User: The target is a DUF1508 domain-containing protein from Actinomycetes, possibly just one domain of it. Where is an antibody Fv modelled to sit on it?

Target: MSVQVSCSGMIDPVDAINKSNVQSAVVEGRTLELRQGDVGGVQHAWARLSDAHDGDVVWLEISGDGGKTWIKCDRRTIRAGRRNYTDAQRTVNDAQVCMRAVAQLGDSRYQTAAWC

Starting Fv: VH: QVQLVESGGGLVQPGGSLRLSCAASGFTIRYADMSWVRQAPGKGLEWVSAIESGGGDTYYADSVKGRFTISRDNSKNTLYLQMNSLRAEDTAVYYCARESQVITDHLPLEVWGQGTLVTVSS VL: QSALTQPASVSGSPGQSITISCTGTSSGGINFKYISWYQQHPGKAPKLMIYGASSRASGVSNRFSGSKSGNTASLTISGLQAGDEADYYCSSSTIRELSYVFGTGTKVEIK

Predicted starting complex, target first:
């Protein structure tokens, strides 16, 4: 049994409240974070890369099959003056729906643990 | 029913300009990594340009750098290719294409439009 | 000049198997680990057939298979049918850079 997932309906989490990290990893001197917070009373999650260097890439991955396959949402190359975080997707209270933060640092790819 | 439809092709003189459009339906272009690929008559496929879904970074083949600009308008769900300083060798069918979202290790071009013909001739 | 070279044409009879090669010659900038294959019928857009060197795209017949060894990828079409007559392109890209290289293309002819 799987849940249909997509990048549709993602929003900028700039106004999210009650924000916290639900997963994180320190990778090559950066902190890769899966963030959660409430937007309009609805919980959302998004990816952030703290202490990023120019040219680092971050995106959010979403699974509807318990982390077996993933879709990539909102790939962002980090530059001076631009956001270091992705748009946010609403969470689903279903163990089949998982999210993780992903970063590409040069030729190396890193990810947080899945959060279901 | 994911679909891409190109338009804006036509006949243009060398040194001229043209803007191609690619209307997307069935998905939100804002969150897609998109490319332009061209094919000269009787020739193979040549990648031209790409734009990342977030962040605003753009990429170009050496043959078009400085002359072509990829962009999108998320409110119209449309990708653009502004082509300036056109040359005879730019004559081709131009396709827009969407990168697969599911394949994270190698991201092939999964969805293609039908193409629009650009002819650069005096 | 393309960094991925394919034969200009390959022909076969109905029911045969044929193989199309795709050989990389460049250093740097090209990810030889992963190859995709596209089919293109005359006057139509390319269609993704194989990705990741050997995985079939959704809806693609198991008569199409892909493999790689070193700097060479191969597309094999078994049980050749009239509808397989088309041009075939290999392609490579990297996750870090949204750029693609297409092979020189192979025309498959049914005789």
């Amino acid at each position: 049994m799987s849940v249909q997932v997509s990048c549709s309906g993602m929003i900028d989490p700039v106004d999210a409240i009650n924000k916290s990290n639900v997963q994180s990893a320190v990778v090559e001197g950066r902190t890769l974070e899966l963030r959660q917070g409430d937007v309009g009373g609805v919980q959302h999650a998004w990816a952030r890369l703290s202490d990023a260097h120019d040219g680092d890439v971050v995106w959010l991955e979403i699974s509807g099959d318990g982390g077996k396959t993933w879709i990539k949402c909102d790939r962002r190359t980090i530059r001076a003056g631009r956001r270091n975080y992705t748009d946010a997707q609403r969470t689903v209270n279903d163990a089949q729906v998982c999210m993780r933060a992903v970063a590409q640092l040069g030729d190396s790819r890193y990810q947080t643990a899945a959060w279901c | 029913q994911v679909q891409l439809v190109e338009s804006g092709g036509g006949l243009v003189q060398p040194g001229g300009s043209l803007r191609l459009s690619c209307a997307a339906s069935g998905f939100t272009i804002r969150y897609a990594d998109m490319s332009w690929v061209r094919q000269a008559p009787g020739k193979g496929l040549e990648w031209v340009s790409a734009i990342e879904s977030g962040g605003g970074d753009t990429y170009y083949a050496d043959s078009v750098k400085g002359r072509f600009t990829i962009s999108r308008d998320n409110s119209k769900n449309t990708l653009y290719l502004q082509m300036n300083s056109l040359r005879a060798e730019d004559t081709a069918v131009y396709y827009c294409a969407r990168e697969s979202q599911v394949i994270t290790d190698h991201l092939p071009l999964e969805v293609w439009g039908q193409g629009t013909l650009v002819t650069v001739s005096s | 000049q393309s960094a991925l070279t394919q034969p200009a044409s390959v022909s076969g009879s109905p029911g045969q198997s044929i193989t199309i090669s795709c050989t990389g010659t460049s250093s740097g900038g090209i990810n030889f680990k992963y190859i995709s294959w596209y089919q293109q019928h005359p006057g139509k857009a390319p269609k993704l057939m194989i990705y990741g060197a050997s995985s079939r795209a959704s809806g693609v017949s198991n008569r199409f298979s892909g493999s790689k060894s070193g700097n060479t990828a191969s597309l094999t079409i078994s049980g050749l049918q009239a509808g397989d007559e088309a041009d075939y392109y290999c392609s490579s890209s990297t996750i870090r850079e949204l750029s693609y290289v297409f092979g020189t293309g192979t025309k498959v002819e049914i005789k």

Model: On an arginine-rich surface of strands and loops, centred on target K72 through T77, with M10, W59, R79, R82 and D87 also involved. Numbering runs sequentially along each chain rather than following an antibody scheme. All structures and effects here come from computation, not experiment.

User: What do heavy Y31F, S53Y and G56D do together?

Model: This variant is a much poorer predicted binder than the start. Originally, heavy Y31 in CDR-H1 nestles against target C7, M10, D74 and D87, hydrogen-bonding to D87 and the M10 backbone. In CDR-H2, S53 bonds to the target R75 backbone and G56 grazes R82. The variant cannot be placed reliably, so losing the tyrosine hydroxyl and crowding the loop are only possible causes.

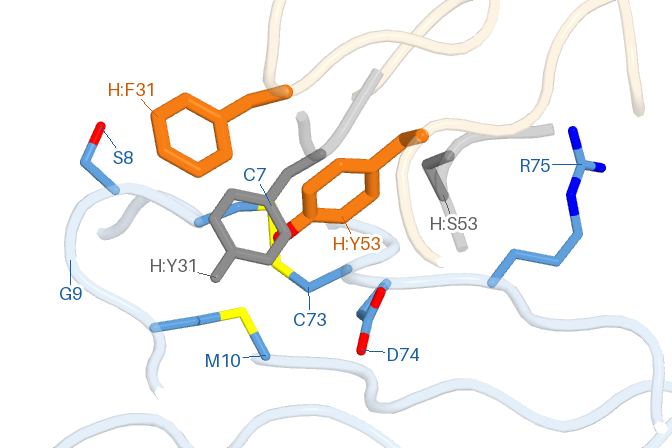
Heavy Y31F and S53Y near target M10, D74 and R75, with old side chains gray, new ones orange and target residues blue. Throughout, dashed lines are the polar contacts of just the one model drawn; the text goes by what most predictions agree on, which may be fewer bonds.

User: And heavy Y31S with T104Y?

Model: The pair gives a far poorer predicted binder. Heavy S31 touches only target C7, probably being too short to replace the ring and its hydrogen bonds. In CDR-H3, Y104 loses the threonine's contact with target E61 and finds no stable partner. Either loss could matter.

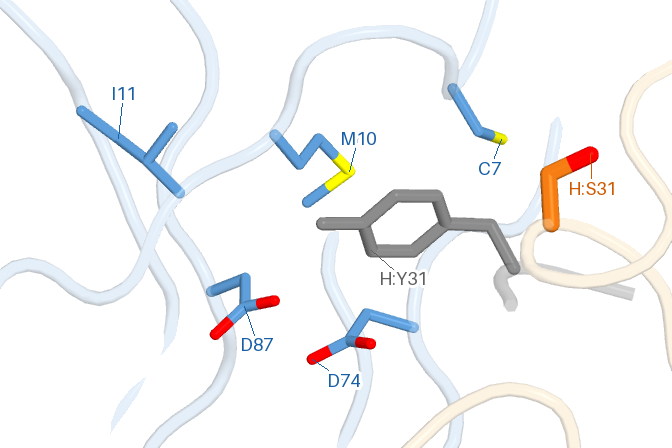
Heavy Y31S beside target C7, M10 and D87.

User: What about heavy E52S alone?

Model: It is a much poorer predicted binder. The CDR-H2 glutamate forms a salt bridge with target R75, lies against R76 and hydrogen-bonds to T77's side chain and backbone. Serine keeps none of this, suggesting the position needs a longer polar side chain.

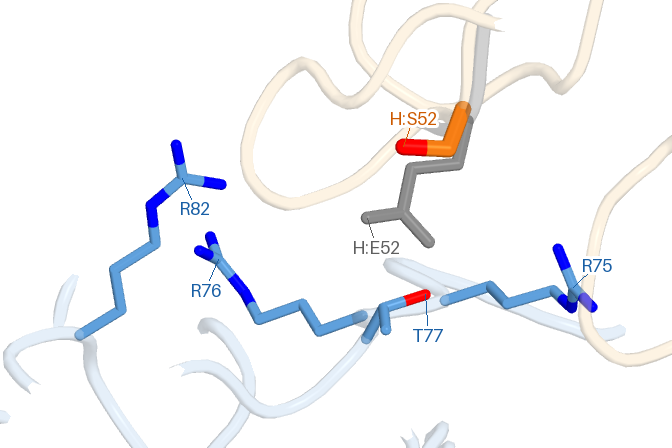
Heavy E52S facing target R75, R76 and T77.

User: How do heavy Y31L, S53D and L107A fare?

Model: They make a far poorer predicted binder, with no dependable placement. Leucine cannot supply heavy Y31's side-chain hydrogen bonds, and aspartate at 53 may repel target D74. Heavy L107 only brushes target K72 beforehand. Their separate effects are unknown.

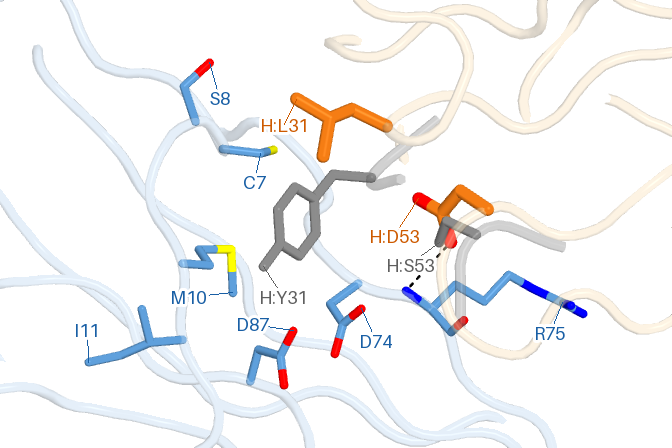
Heavy Y31L and S53D near target M10, D74 and D87.

User: What happens with heavy D33T and S53A?

Model: This is about as good a predicted binder as the start, which remains the current lead. Heavy T33 gives up a salt bridge to target K72 and scarcely reaches R75. Heavy A53 trades the bond to target R75's backbone for contact with D74. New hydrogen bonds from heavy G54 to target D74 and heavy Y59 to target R79 may compensate.

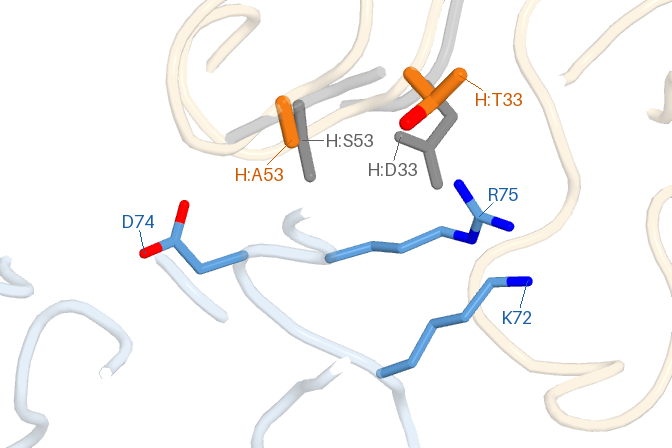
Heavy D33T and S53A around target K72, D74 and R75.

User: And heavy G55A plus D57S?

Model: A much poorer predicted binder results, and its position on the target is uncertain. In the lead, heavy G55's backbone bonds to target R82, while heavy D57 pairs with both R79 and R82. Removing that negative charge is a plausible cause, though alanine could also strain the loop.

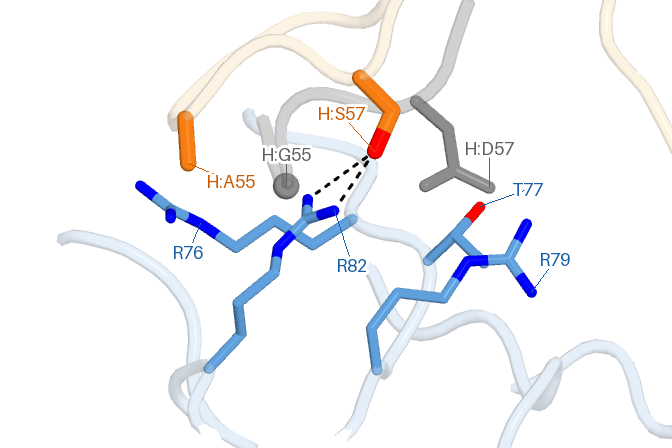
Heavy G55A and D57S near target R79 and R82.

User: How about heavy T104S with light I95P?

Model: The variant is neither a better nor a poorer predicted binder, so the lead stands. Heavy S104 hydrogen-bonds to target E61, which threonine simply rests against, and touches K72. In CDR-L3, light P95 loses target W59 but keeps Q104 and the backbone bond to R75. These modest changes may balance out.

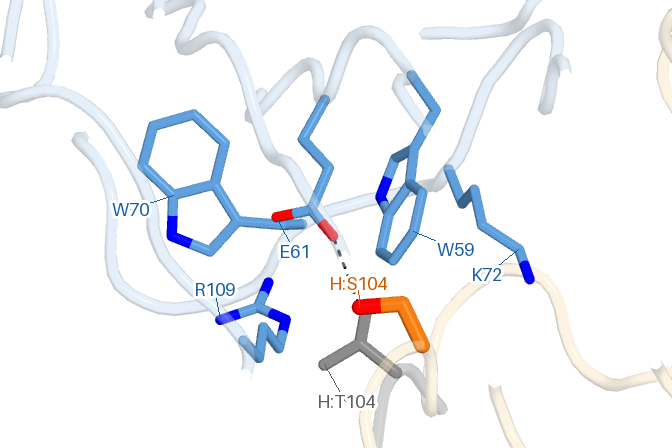
Heavy T104S beside target E61 and K72.

User: What does heavy S53K do by itself?

Model: That one substitution makes a far poorer predicted binder, without a trustworthy bound arrangement. Serine sits close enough to bond to target R75's backbone, so a long, positive side chain probably lacks room and suits the basic surroundings badly.

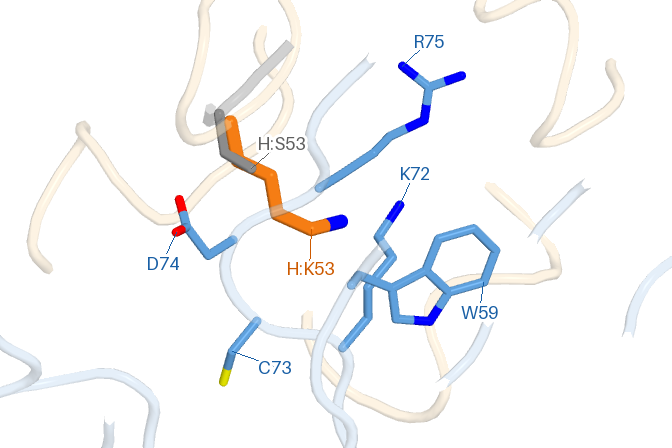
Heavy S53K near target D74 and R75, with the variant overlaid on the earlier design's pose.

User: And heavy S53D combined with D105K?

Model: This is a much poorer predicted binder, and it cannot be positioned with confidence. Besides replacing heavy S53, it reverses the charge of heavy D105, which forms a salt bridge with target R109. Repulsion at either place could contribute.

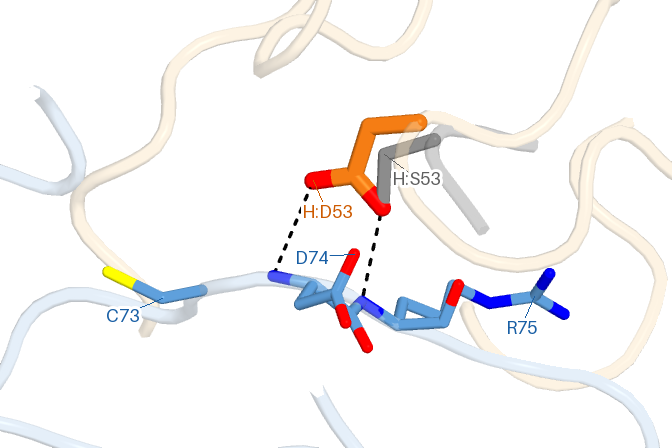
Heavy S53D beside target C73, D74 and R75.

User: What about heavy Y31L with S53Y?

Model: Together they yield a far poorer predicted binder. No reliable structure shows the new contacts, but the pair removes the tyrosine that bonds to target M10 and D87 and puts a bulky ring where serine meets target R75's backbone.

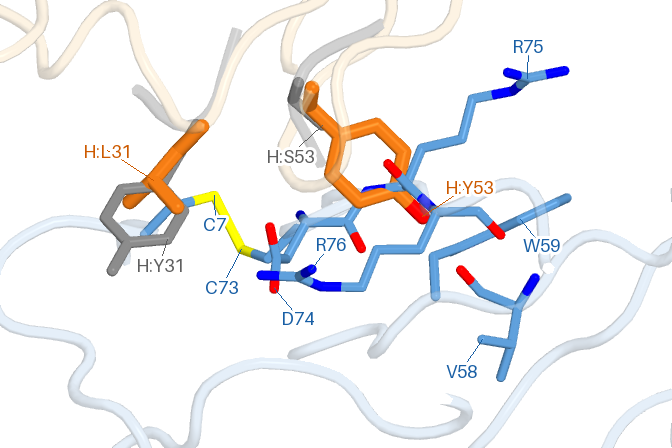
Heavy Y31L and S53Y near target C7, D74 and R75, with the variant overlaid on the earlier design's pose.

User: How do heavy T28Q, D33W and V102E compare?

Model: The variant is a much poorer predicted binder. Heavy Q28 gains contact with target S8 and a bond to G9's backbone, while heavy E102, like valine, only skims target W70 and I71. Heavy W33 still touches target R75 but cannot form the K72 salt bridge. Heavy E52 and G54 lose their bonds to target R75, and heavy R30 its bridge to D74. The large tryptophan may disturb its neighbours, although it is not tested alone.

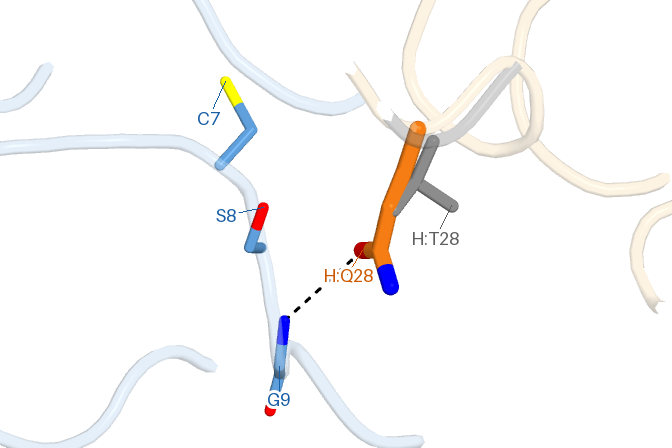
Heavy T28Q beside target C7, S8 and G9.

User: What happens with heavy E52Q and Y59E?

Model: This is a better predicted binder and becomes the current lead. Heavy Q52 gives up the salt bridge to target R75 but still lies along R75 and R76 and keeps both hydrogen bonds to T77. Given serine's result, reach and hydrogen bonding seem more important here than charge. Heavy D33 switches its salt bridge from target K72 to R75, and the backbones of heavy S100 and I103 now bond to K72. Heavy E59 has no lasting contact, where tyrosine had only faint ones.

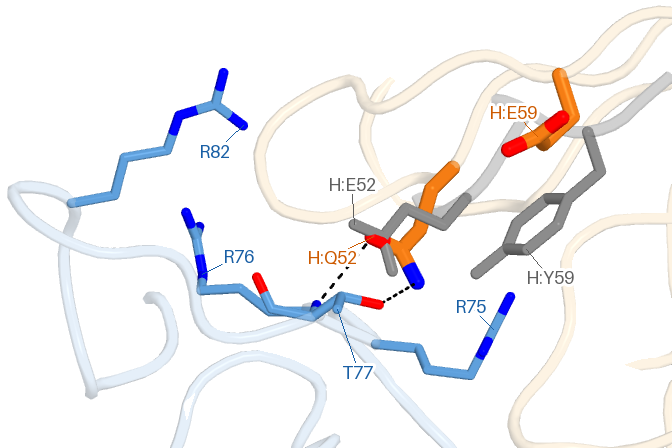
Heavy E52Q and Y59E near target R75, R76 and T77.

User: And adding heavy L107F, light K33D and light I95P?

Model: They produce a better predicted binder than the current lead, and all three carry forward. Heavy F107 lies against target R75 as leucine does, and an aromatic ring can favour arginine's flat, charged end. Light P95 keeps target Q104 and the backbone bond to R75, but loses isoleucine's wider packing. Neither residue at light 33 holds a contact, though a negative charge may suit this basic surface. Heavy E99 gains a salt bridge to target R75, and heavy H106 a backbone bond to K72. No single substitution can take the credit.

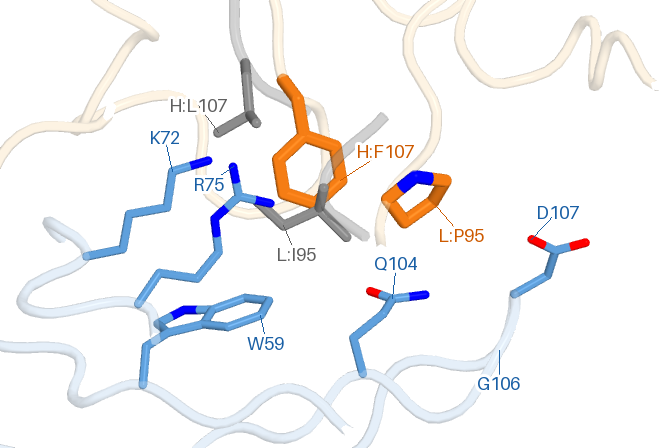
Light I95P and heavy L107F around target W59, R75 and Q104.

User: What does heavy E59Y do?

Model: Restoring tyrosine gives a better predicted binder, which becomes the current lead. Heavy Y59 hydrogen-bonds to target R79, whereas glutamate has no settled partner, and light L98 gains contact with target R75. This suggests the earlier pair's gain came from heavy E52Q.

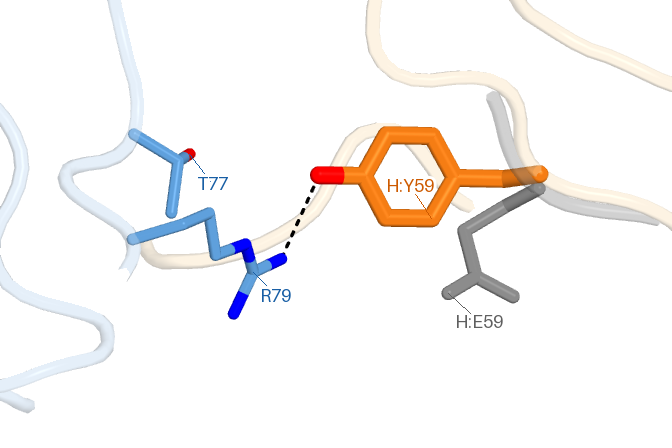
Heavy E59Y beside target T77 and R79.

User: And heavy G54D?

Model: It makes a much poorer predicted binder than the current lead. Glycine forms a backbone-to-backbone hydrogen bond with target R75, while aspartate instead rests against R76. The heavy Y59 bond to target R79 and the light L98 contact with R75 disappear too. A side chain here probably hinders the loop's close approach, even with a complementary charge.

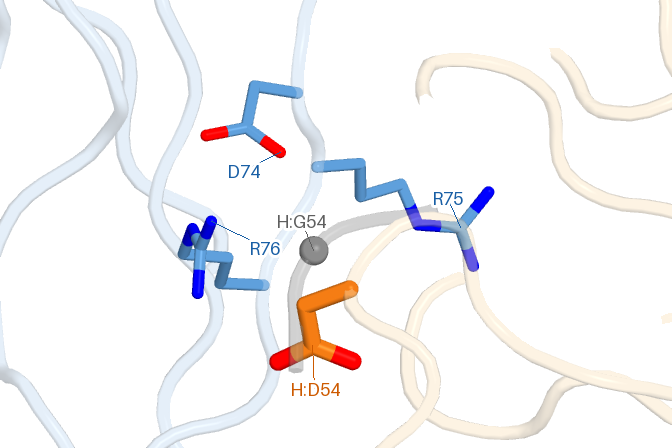
Heavy G54D near target D74, R75 and R76.

User: Which design is best overall?

Model: The one carrying heavy E52Q and L107F with light K33D and I95P, and with heavy Y59 restored. It is a far better predicted binder than the start, with a confidently modelled interface.

Its sequence: VH: QVQLVESGGGLVQPGGSLRLSCAASGFTIRYADMSWVRQAPGKGLEWVSAIQSGGGDTYYADSVKGRFTISRDNSKNTLYLQMNSLRAEDTAVYYCARESQVITDHFPLEVWGQGTLVTVSS VL: QSALTQPASVSGSPGQSITISCTGTSSGGINFDYISWYQQHPGKAPKLMIYGASSRASGVSNRFSGSKSGNTASLTISGLQAGDEADYYCSSSTPRELSYVFGTGTKVEIK

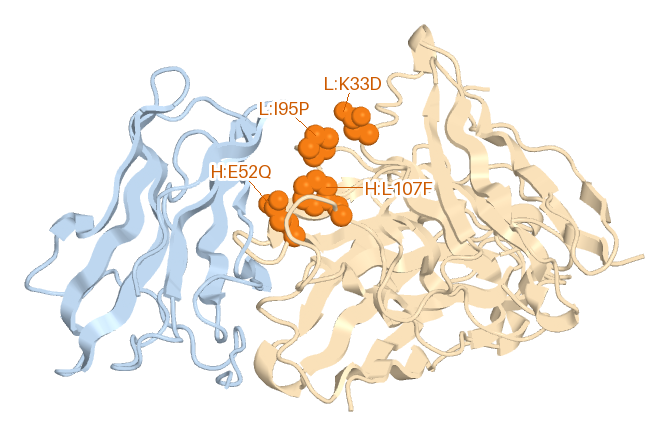
The whole final complex, with the target pale blue, the binder pale orange and side chains that differ from the start as orange spheres.

User: So what does this target want from a binder?

Model: The predictions favour a close fit along target K72 to T77. That means a long hydrogen-bonding side chain at heavy 52, with glutamine apparently best, a small serine or alanine at 53, and glycine at 54. Tyrosine is favoured at heavy 59 for target R79, and probably at heavy 31 for target M10 and D87, though that position never changes alone.

In the best model, acidic heavy D33, D57 and E99 meet target K72, R75, R79 and R82, while heavy F107 and light L98 flank R75. Acidity alone is not enough, since tyrosine beats glutamate at heavy 59 and glycine beats aspartate at 54. The predictions argue against shortening heavy 52, putting bulk or charge at 53 or 54, and, less certainly, replacing Y31 or removing the charge at 57.